User: I'd like to learn what improves a binder for this target, one edit at a time. The target is a CBS domain-containing protein from Nitrospirota, perhaps only one domain of it: MREQALRGTAMRKNDLKMGAKPLRQTTALDLMERAVVFFKKETKCDAILSCMVNGNFGSVPVVDDEMRLIGIVSEYDLLDALLTGVDVTNLSAEEIMKHPHAVSIDCPALEIGRFIQQNHLIRLPVVDRDNRLVGMVARRDLLNGYLEELLGPSCF
User: The binder is a 67-residue minibinder, and this is the starting design: MTLKELYEMKKRQLELLKSLRGDFYVYDSSAPNENGEPYSEELVQKFIDKQEKKLEELKAEWLASEQ

Co-folded model of the target and the binder:
Amino acid sequence: MREQALRGTAMRKNDLKMGAKPLRQTTALDLMERAVVFFKKETKCDAILSCMVNGNFGSVPVVDDEMRLIGIVSEYDLLDALLTGVDVTNLSAEEIMKHPHAVSIDCPALEIGRFIQQNHLIRLPVVDRDNRLVGMVARRDLLNGYLEELLGPSCF
Amino acid sequence: MTLKELYEMKKRQLELLKSLRGDFYVYDSSAPNENGEPYSEELVQKFIDKQEKKLEELKAEWLASEQ
């Protein structure tokens, strides 16, 4: 039913990463952005700032040499550095990063949404069973899926 | 801020990003490089090319606004 309503050619060619599944039947694996800019713990924060500004990222993950998620740096963290006078050219990722909130690849979409809302997040890392970074999911990804549901056969 | 000033600002920011190659990484499990690796210099270049495309689009917008 929803798939038939969404068979307009332009809409289908511009598909949300959700495909044909309703949002309540999707997981982090379905929603996540697989192309991720990431950093290692020794990276200086000027590189992080440059990537965040150029790429328009709200947060970026920090990993170890085995791709295991060890931290996250947000726009808030960099803004805090600015407002407290810390020199980001001398500050490494590990000195500014926070303990990462993350979800597993099989985490249900609505659970991700509740977690994002409760914690006022823009994006969350997605990890596999070994805590290796495999993607990022943003609240916009959830809202794209929600809009896709509203484009069902009778909502307009 | 004018579109020219915005373009010149974004151009300087992209030049800084390029000077910081080697300091950031791009992962993409759906598009590994020729060796099957999910992150590489090829993926960094793809990220930079995307920013260059955005900058060229901004330049076109600026030049059109001066018609």
User: Where do the two meet?

Reply: The binder has two helices joined by a strand and loops. From helix 1, Leu17 and Leu20 lie against the target helix that carries Ala47, Ser50 and Cys51, while the backbone of Gln13 hydrogen-bonds to the target's Asn54. In the binder's strand, Tyr25 and Tyr27 pair backbone to backbone with the target's Phe38 and Val36. From helix 2, Phe47 sits among the target's Val37, Gly55 and Phe57. Everything here, structures and effects alike, is what a structure prediction model expects, not a measurement, and real binding may differ.

User: First round: p.Leu14His + p.Phe47Met, one edit in each helix. What happens?

Reply: The pair greatly underperforms the baseline in silico, and the starting design stays. Leu14 only grazes the target's Asn54, whereas Phe47 is a main contact with Val37, Gly55 and Phe57. With both edits, the model no longer places the binder with confidence. Losing an aromatic ring at 47 may contribute, but the round can't separate it from the new histidine.

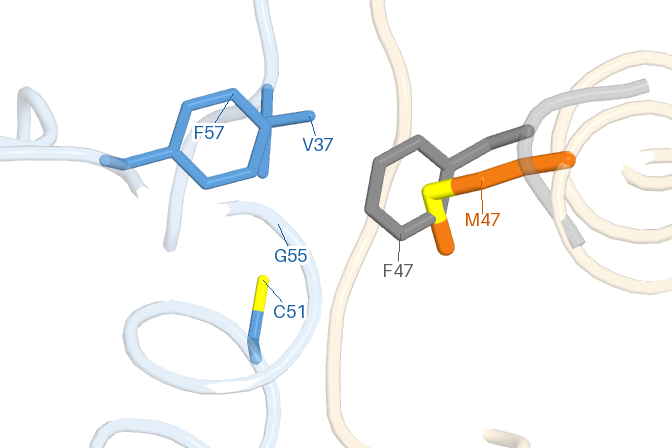
p.Phe47Met beside the target's Val37, Cys51, Gly55 and Phe57, with the old side chain in gray, the new one in orange and the target's residues in blue. Only one of the repeated predictions is pictured each time, with dashes for its possible hydrogen bonds; the text counts only contacts that most of the models share.

User: Next, p.Leu14Phe + p.Leu16Lys, both in helix 1?

Reply: Predicted affinity rises, so both edits join the baseline. Phe14 touches the target's Asn54 as lightly as Leu14 did. Position 16 changes more: leucine only brushed the target's Ser50, while Lys16 forms a salt bridge with the target's Asp46. That pairing of opposite charges is a likely source of the gain, though the edits were not tried apart.

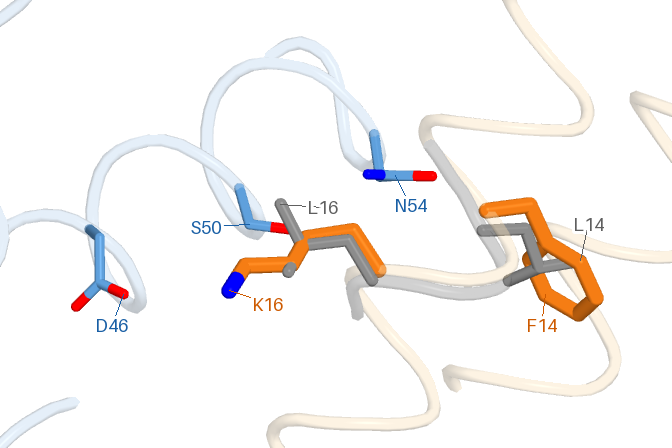
p.Leu14Phe and p.Leu16Lys near the target's Asp46, Ser50 and Asn54.

User: Then p.Asp28Pro, in the loop after the strand?

Reply: It is predicted to be very harmful, and the baseline is unchanged. Asp28 rests against the target's Ala35; Pro28 has only faint contact with Arg34 and Ala35. The binder's Val26 picks up Ala35, but its Tyr39 loses Met67. Proline's rigid ring may not suit the shape this loop needs. As the only edit, it carries the blame alone.

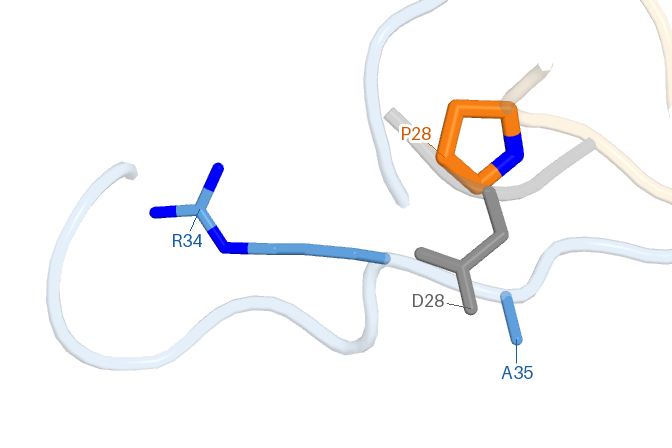
p.Asp28Pro next to the target's Arg34 and Ala35.

User: How about p.Asn33Asp + p.Glu61Leu, one in a loop and one in helix 2?

Reply: Predicted binding is about as strong as before, so the baseline stays. Neither position has a lasting contact with the target, before or after, which probably explains why swapping charge and polarity there matters so little.

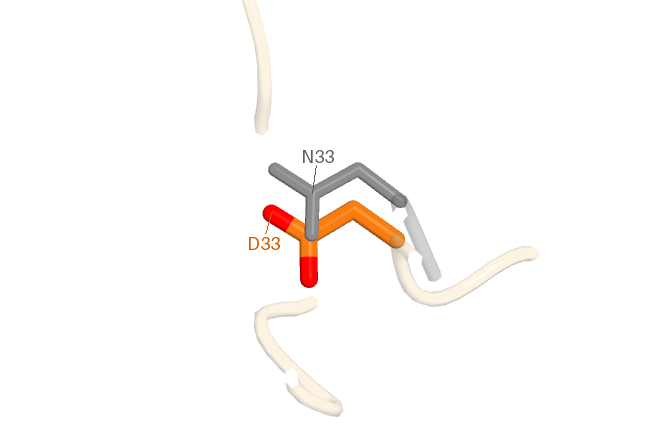
p.Asn33Asp, with no target residue close enough to be drawn.

User: And p.Ser29Glu + p.Phe47Trp, in the loop and helix 2?

Reply: This round outperforms the baseline in silico, and both edits are kept. Trp47 holds the target's Val37, Gly55 and Phe57 as phenylalanine did, and adds Cys51. Glu29 still skims Arg34 but gives up a slight touch on Val134, and the binder's Gln51 loses Asn54. The larger aromatic surface at 47 is the likelier help, though Glu29 could share in it.

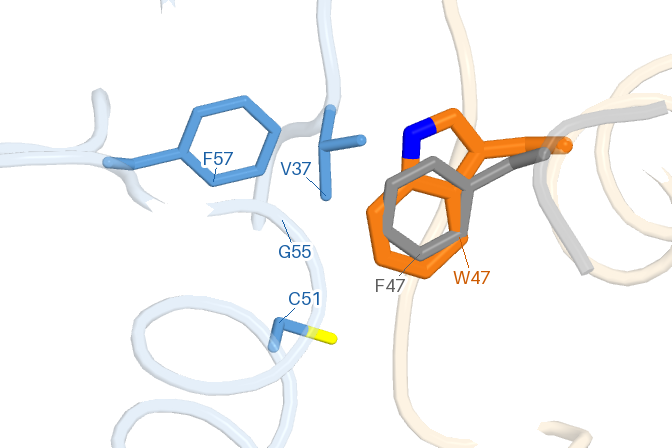
p.Phe47Trp among the target's Val37, Cys51, Gly55 and Phe57.

User: What does p.Leu20Phe do, near the end of helix 1?

Reply: It is predicted to be helpful, and it is carried forward. Leu20 met only the target's Ala47; Phe20 also covers Asp46 and Ser50. Nearby, the backbone of the binder's Asp23 hydrogen-bonds to Thr43, and Phe24 reaches Val37. The salt bridge from Lys16 to Asp46 disappears, so the gain comes despite that loss. The bigger ring probably fills this spot better, and with no partner edit the credit is clear.

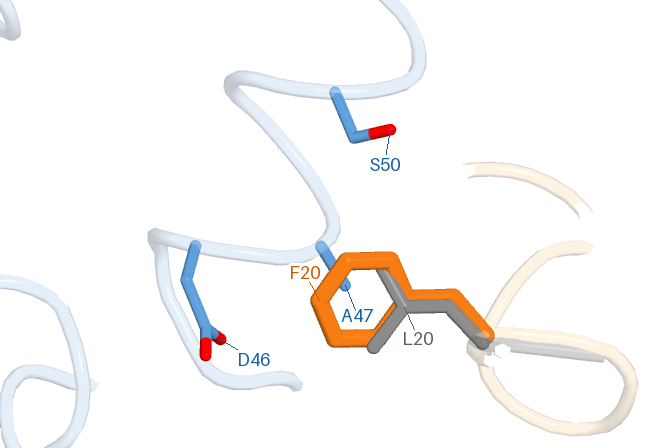
p.Leu20Phe over the target's Asp46, Ala47 and Ser50.

User: Now p.Ser30Asp + p.Glu37Leu, both in loops?

Reply: Predicted binding is weaker, and the baseline holds. Yet the contacts look better on paper: Ser30 had no stable partner, and Asp30 forms a salt bridge with the target's Arg34. Position 37 is away from the target in both versions. The contacts don't explain the drop, and the edits weren't separated.

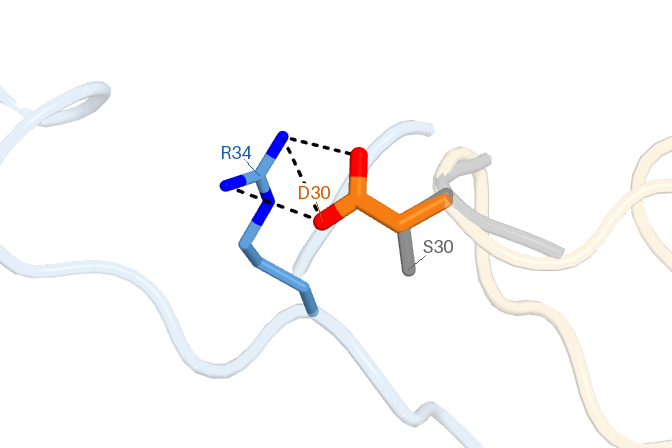
p.Ser30Asp facing the target's Arg34.

User: Then p.Gly22Asn + p.Lys54Arg, in a loop and helix 2?

Reply: Together they are predicted to be neutral, and the baseline stays. Position 22 has no lasting contact either way. The side chain of Lys54 hydrogen-bonds to the backbone of the target's Asn54; Arg54 merely brushes Asn54 and Gly55, and the binder's Trp47 lets go of Cys51. Arginine keeps the positive charge, which may be enough here.

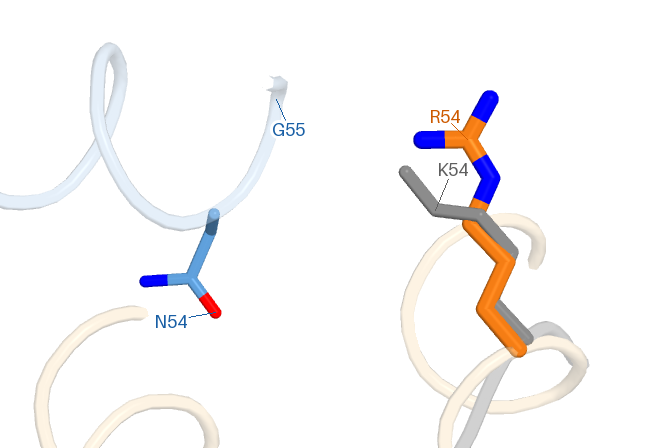
p.Lys54Arg near the target's Asn54 and Gly55.

User: What about p.Lys16Ser + p.Tyr39Phe, in helix 1 and a loop?

Reply: Predicted affinity hardly moves, and the baseline is kept. Ser16 hydrogen-bonds to the target's Ser50, which Lys16 only grazed, and the backbone of Leu17 gains a bond to the same residue, while Trp47 loses Cys51. Phe39 keeps both of tyrosine's partners, Phe38 and Met67, so the aromatic ring seems to matter more there than the hydroxyl.

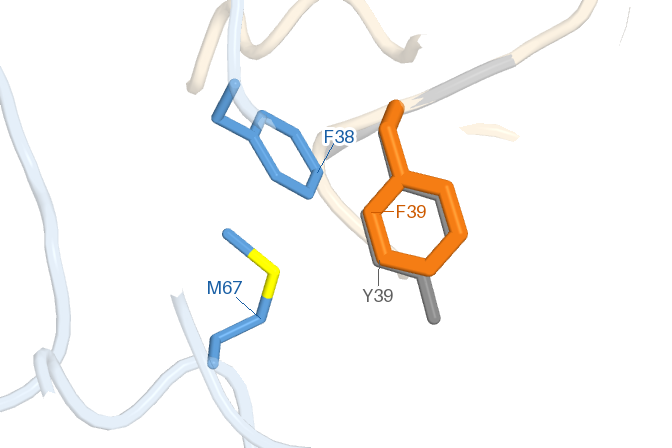
p.Tyr39Phe against the target's Phe38 and Met67.

User: Back to position 20, with p.Phe20Val + p.Asp28Glu?

Reply: The pair underperforms in silico, so Phe20 and Asp28 remain. Val20 keeps the target's Ala47 but loses Asp46 and Ser50, while Glu28 touches Arg34 and Ala35 as lightly as Asp28 does. Lys16 regains its salt bridge with Asp46, and the backbone of Leu17 bonds to Ser50, without rescuing the design. Valine's smaller size is the likelier problem.

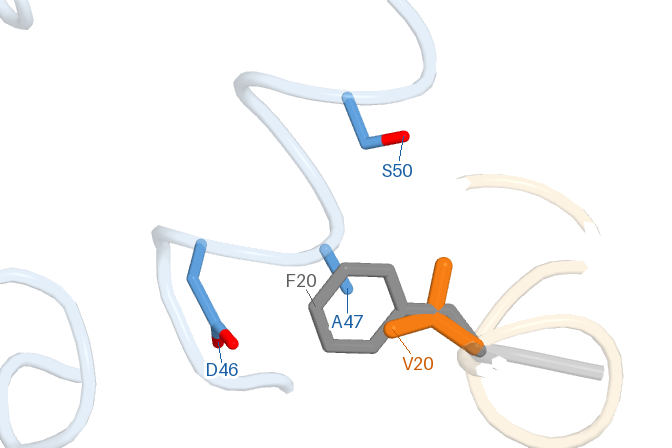
p.Phe20Val beside the target's Asp46, Ala47 and Ser50.

User: And p.Lys16Met + p.Phe20Asn, both in helix 1?

Reply: Predicted affinity falls, and neither edit is kept. Met16 makes firmer contact with the target's Asp46 and Ser50 than Lys16 did. Asn20 keeps Ala47 and hydrogen-bonds to Ser50, but no longer covers Asp46. A small polar side chain may be a poor stand-in for the phenylalanine ring, though the loss of charge at 16 could also count.

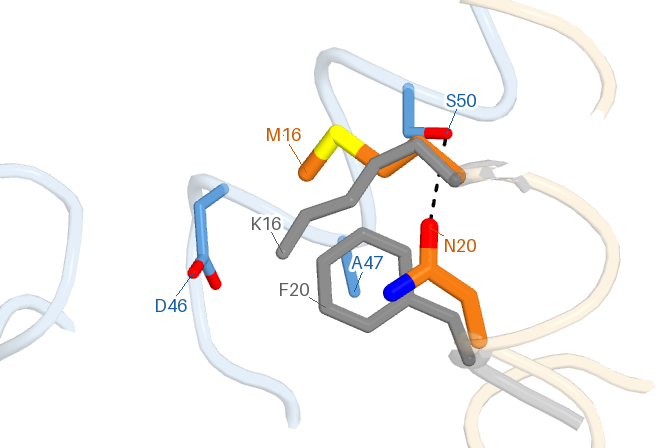
p.Lys16Met and p.Phe20Asn near the target's Asp46, Ala47 and Ser50.

User: Next, p.Gln13Leu + p.Tyr27Trp, in helix 1 and the strand?

Reply: Predicted binding is much weaker, and the baseline stands. The listed contacts don't show why. Position 13 keeps its backbone bond to the target's Asn54, and position 27 keeps its backbone pairing with Val36. Trp27 even adds Val36 and Leu133 to tyrosine's partners Phe38, Met67 and Val134. Its extra bulk may fit badly, but Leu13 could equally be at fault.

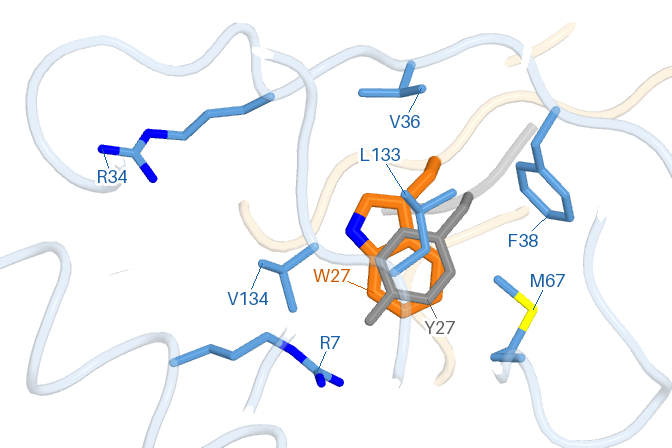
p.Tyr27Trp among the target's Arg7, Arg34, Val36, Phe38, Met67, Leu133 and Val134.

User: How does p.Phe20Asp + p.Glu29Leu fare, in helix 1 and the loop?

Reply: It is predicted to be very harmful, and the baseline is unchanged. The model can no longer settle on how the binder docks. Phe20 lies over the target's Asp46, Ala47 and Ser50, so Asp20 would put a negative charge close to the negative Asp46, a probable cause. Glu29 had no lasting contact to lose, but the part played by Leu29 is untested.

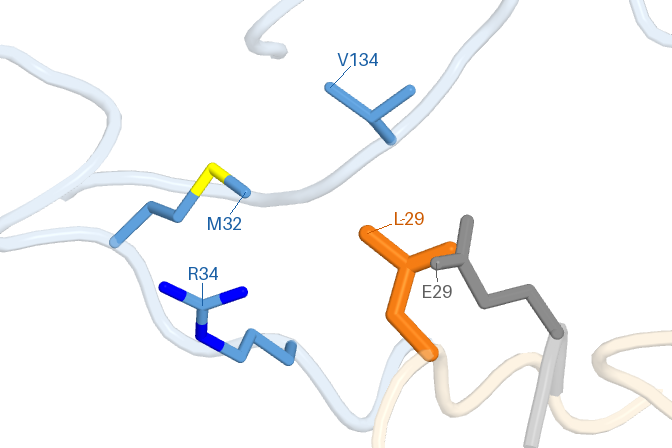
p.Glu29Leu near the target's Met32, Arg34 and Val134.

User: And p.Phe20Met + p.Gln51Pro, in helices 1 and 2?

Reply: This one falls far behind the baseline in silico and is dropped. Met20 keeps the target's Asp46 and Ala47 but loses Ser50, and Lys16 regains its salt bridge with Asp46. Pro51 still grazes Asn54, though no longer Gly55. Those changes look small for so large a drop. Proline tends to disrupt a helix, which may be the main reason.

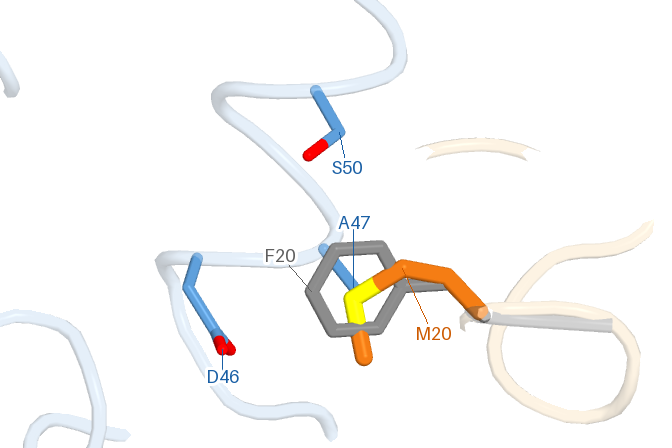
p.Phe20Met over the target's Asp46, Ala47 and Ser50.

User: Would p.Phe20Trp + p.Asp23Glu, in helix 1 and the loop after it, do better or worse?

Reply: Worse: predicted affinity falls, and the baseline keeps Phe20 and Asp23. Trp20 holds the target's Asp46 and Ala47 but loses Ser50, while position 23 keeps its backbone bond to Thr43. Tryptophan may be too large for this spot, though the longer acid at 23 can't be ruled out.

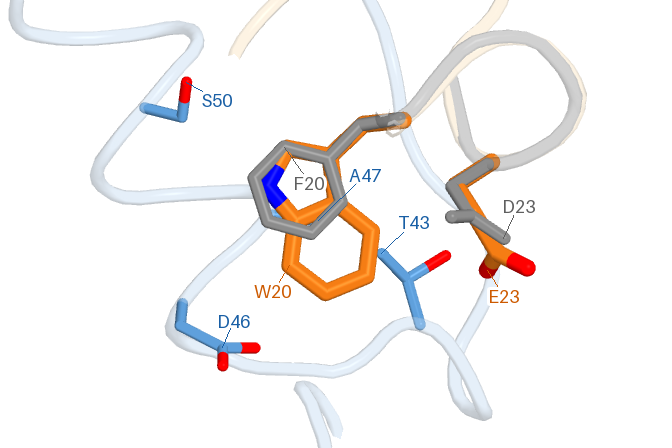
p.Phe20Trp and p.Asp23Glu near the target's Thr43, Asp46, Ala47 and Ser50.

User: Then p.Phe14Val + p.Asp28Glu, in helix 1 and the loop?

Reply: The pair is predicted to be harmless but no improvement, so the baseline stays. Val14 grazes the target's Asn54 just as Phe14 does, and Glu28 still lightly meets Arg34 and Ala35. The binder's Phe24 loses Val37. Both positions make only light contact, which may be why they tolerate a change of size.

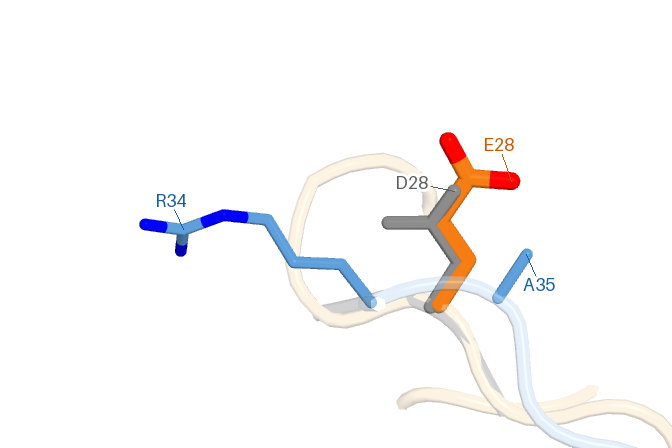
p.Asp28Glu beside the target's Arg34 and Ala35.

User: Which design ends up best?

Reply: The baseline set by p.Leu20Phe is the overall best. Relative to the start it carries p.Leu14Phe + p.Leu16Lys + p.Leu20Phe + p.Ser29Glu + p.Phe47Trp, and its predicted binding is far stronger. Its sequence is: MTLKELYEMKKRQFEKLKSFRGDFYVYDESAPNENGEPYSEELVQKWIDKQEKKLEELKAEWLASEQ

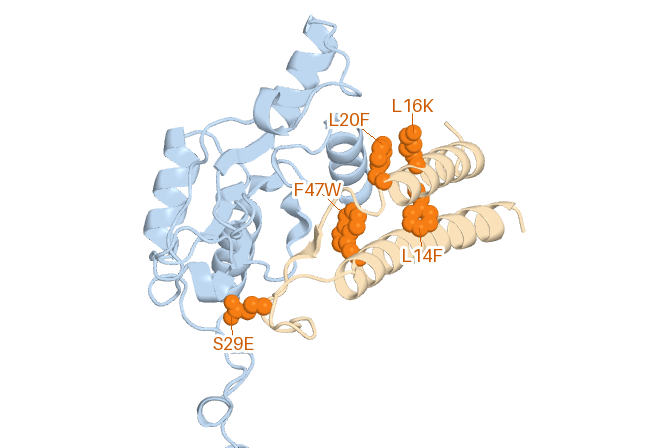
The whole final complex, with the target in pale blue, the binder in pale orange and the side chains that differ from the start as orange spheres.

User: So what does this target want from a binder?

Reply: The predictions favor a phenylalanine at position 20, over the target's Asp46, Ala47 and Ser50. It beats leucine in a clean comparison, and valine, asparagine, aspartate, methionine and tryptophan all do worse, though each came with another edit.

At 47, they favor a large aromatic among the target's Val37, Cys51, Gly55 and Phe57. Tryptophan looks best and methionine poor, again in paired rounds. Position 39 needs an aromatic ring for Phe38 and Met67, and tyrosine or phenylalanine will do.

Keep the strand, where Tyr25 and Tyr27 pair with the target's Phe38 and Val36; Trp27 appeared only in a much weaker design. Keep the backbone bonds from Gln13 to Asn54 and from Asp23 to Thr43 as well.

A positive charge at 54 serves as lysine or arginine. At 16, lysine helped on arrival, alongside Phe14, but serine later did as well, so its charge is not essential.

Avoid proline at 28, where it failed alone, and probably at 51. Be wary of a negative charge at 20, close to the target's Asp46. And don't simply count contacts: Asp30 and Trp27 both added some in designs predicted to bind less well.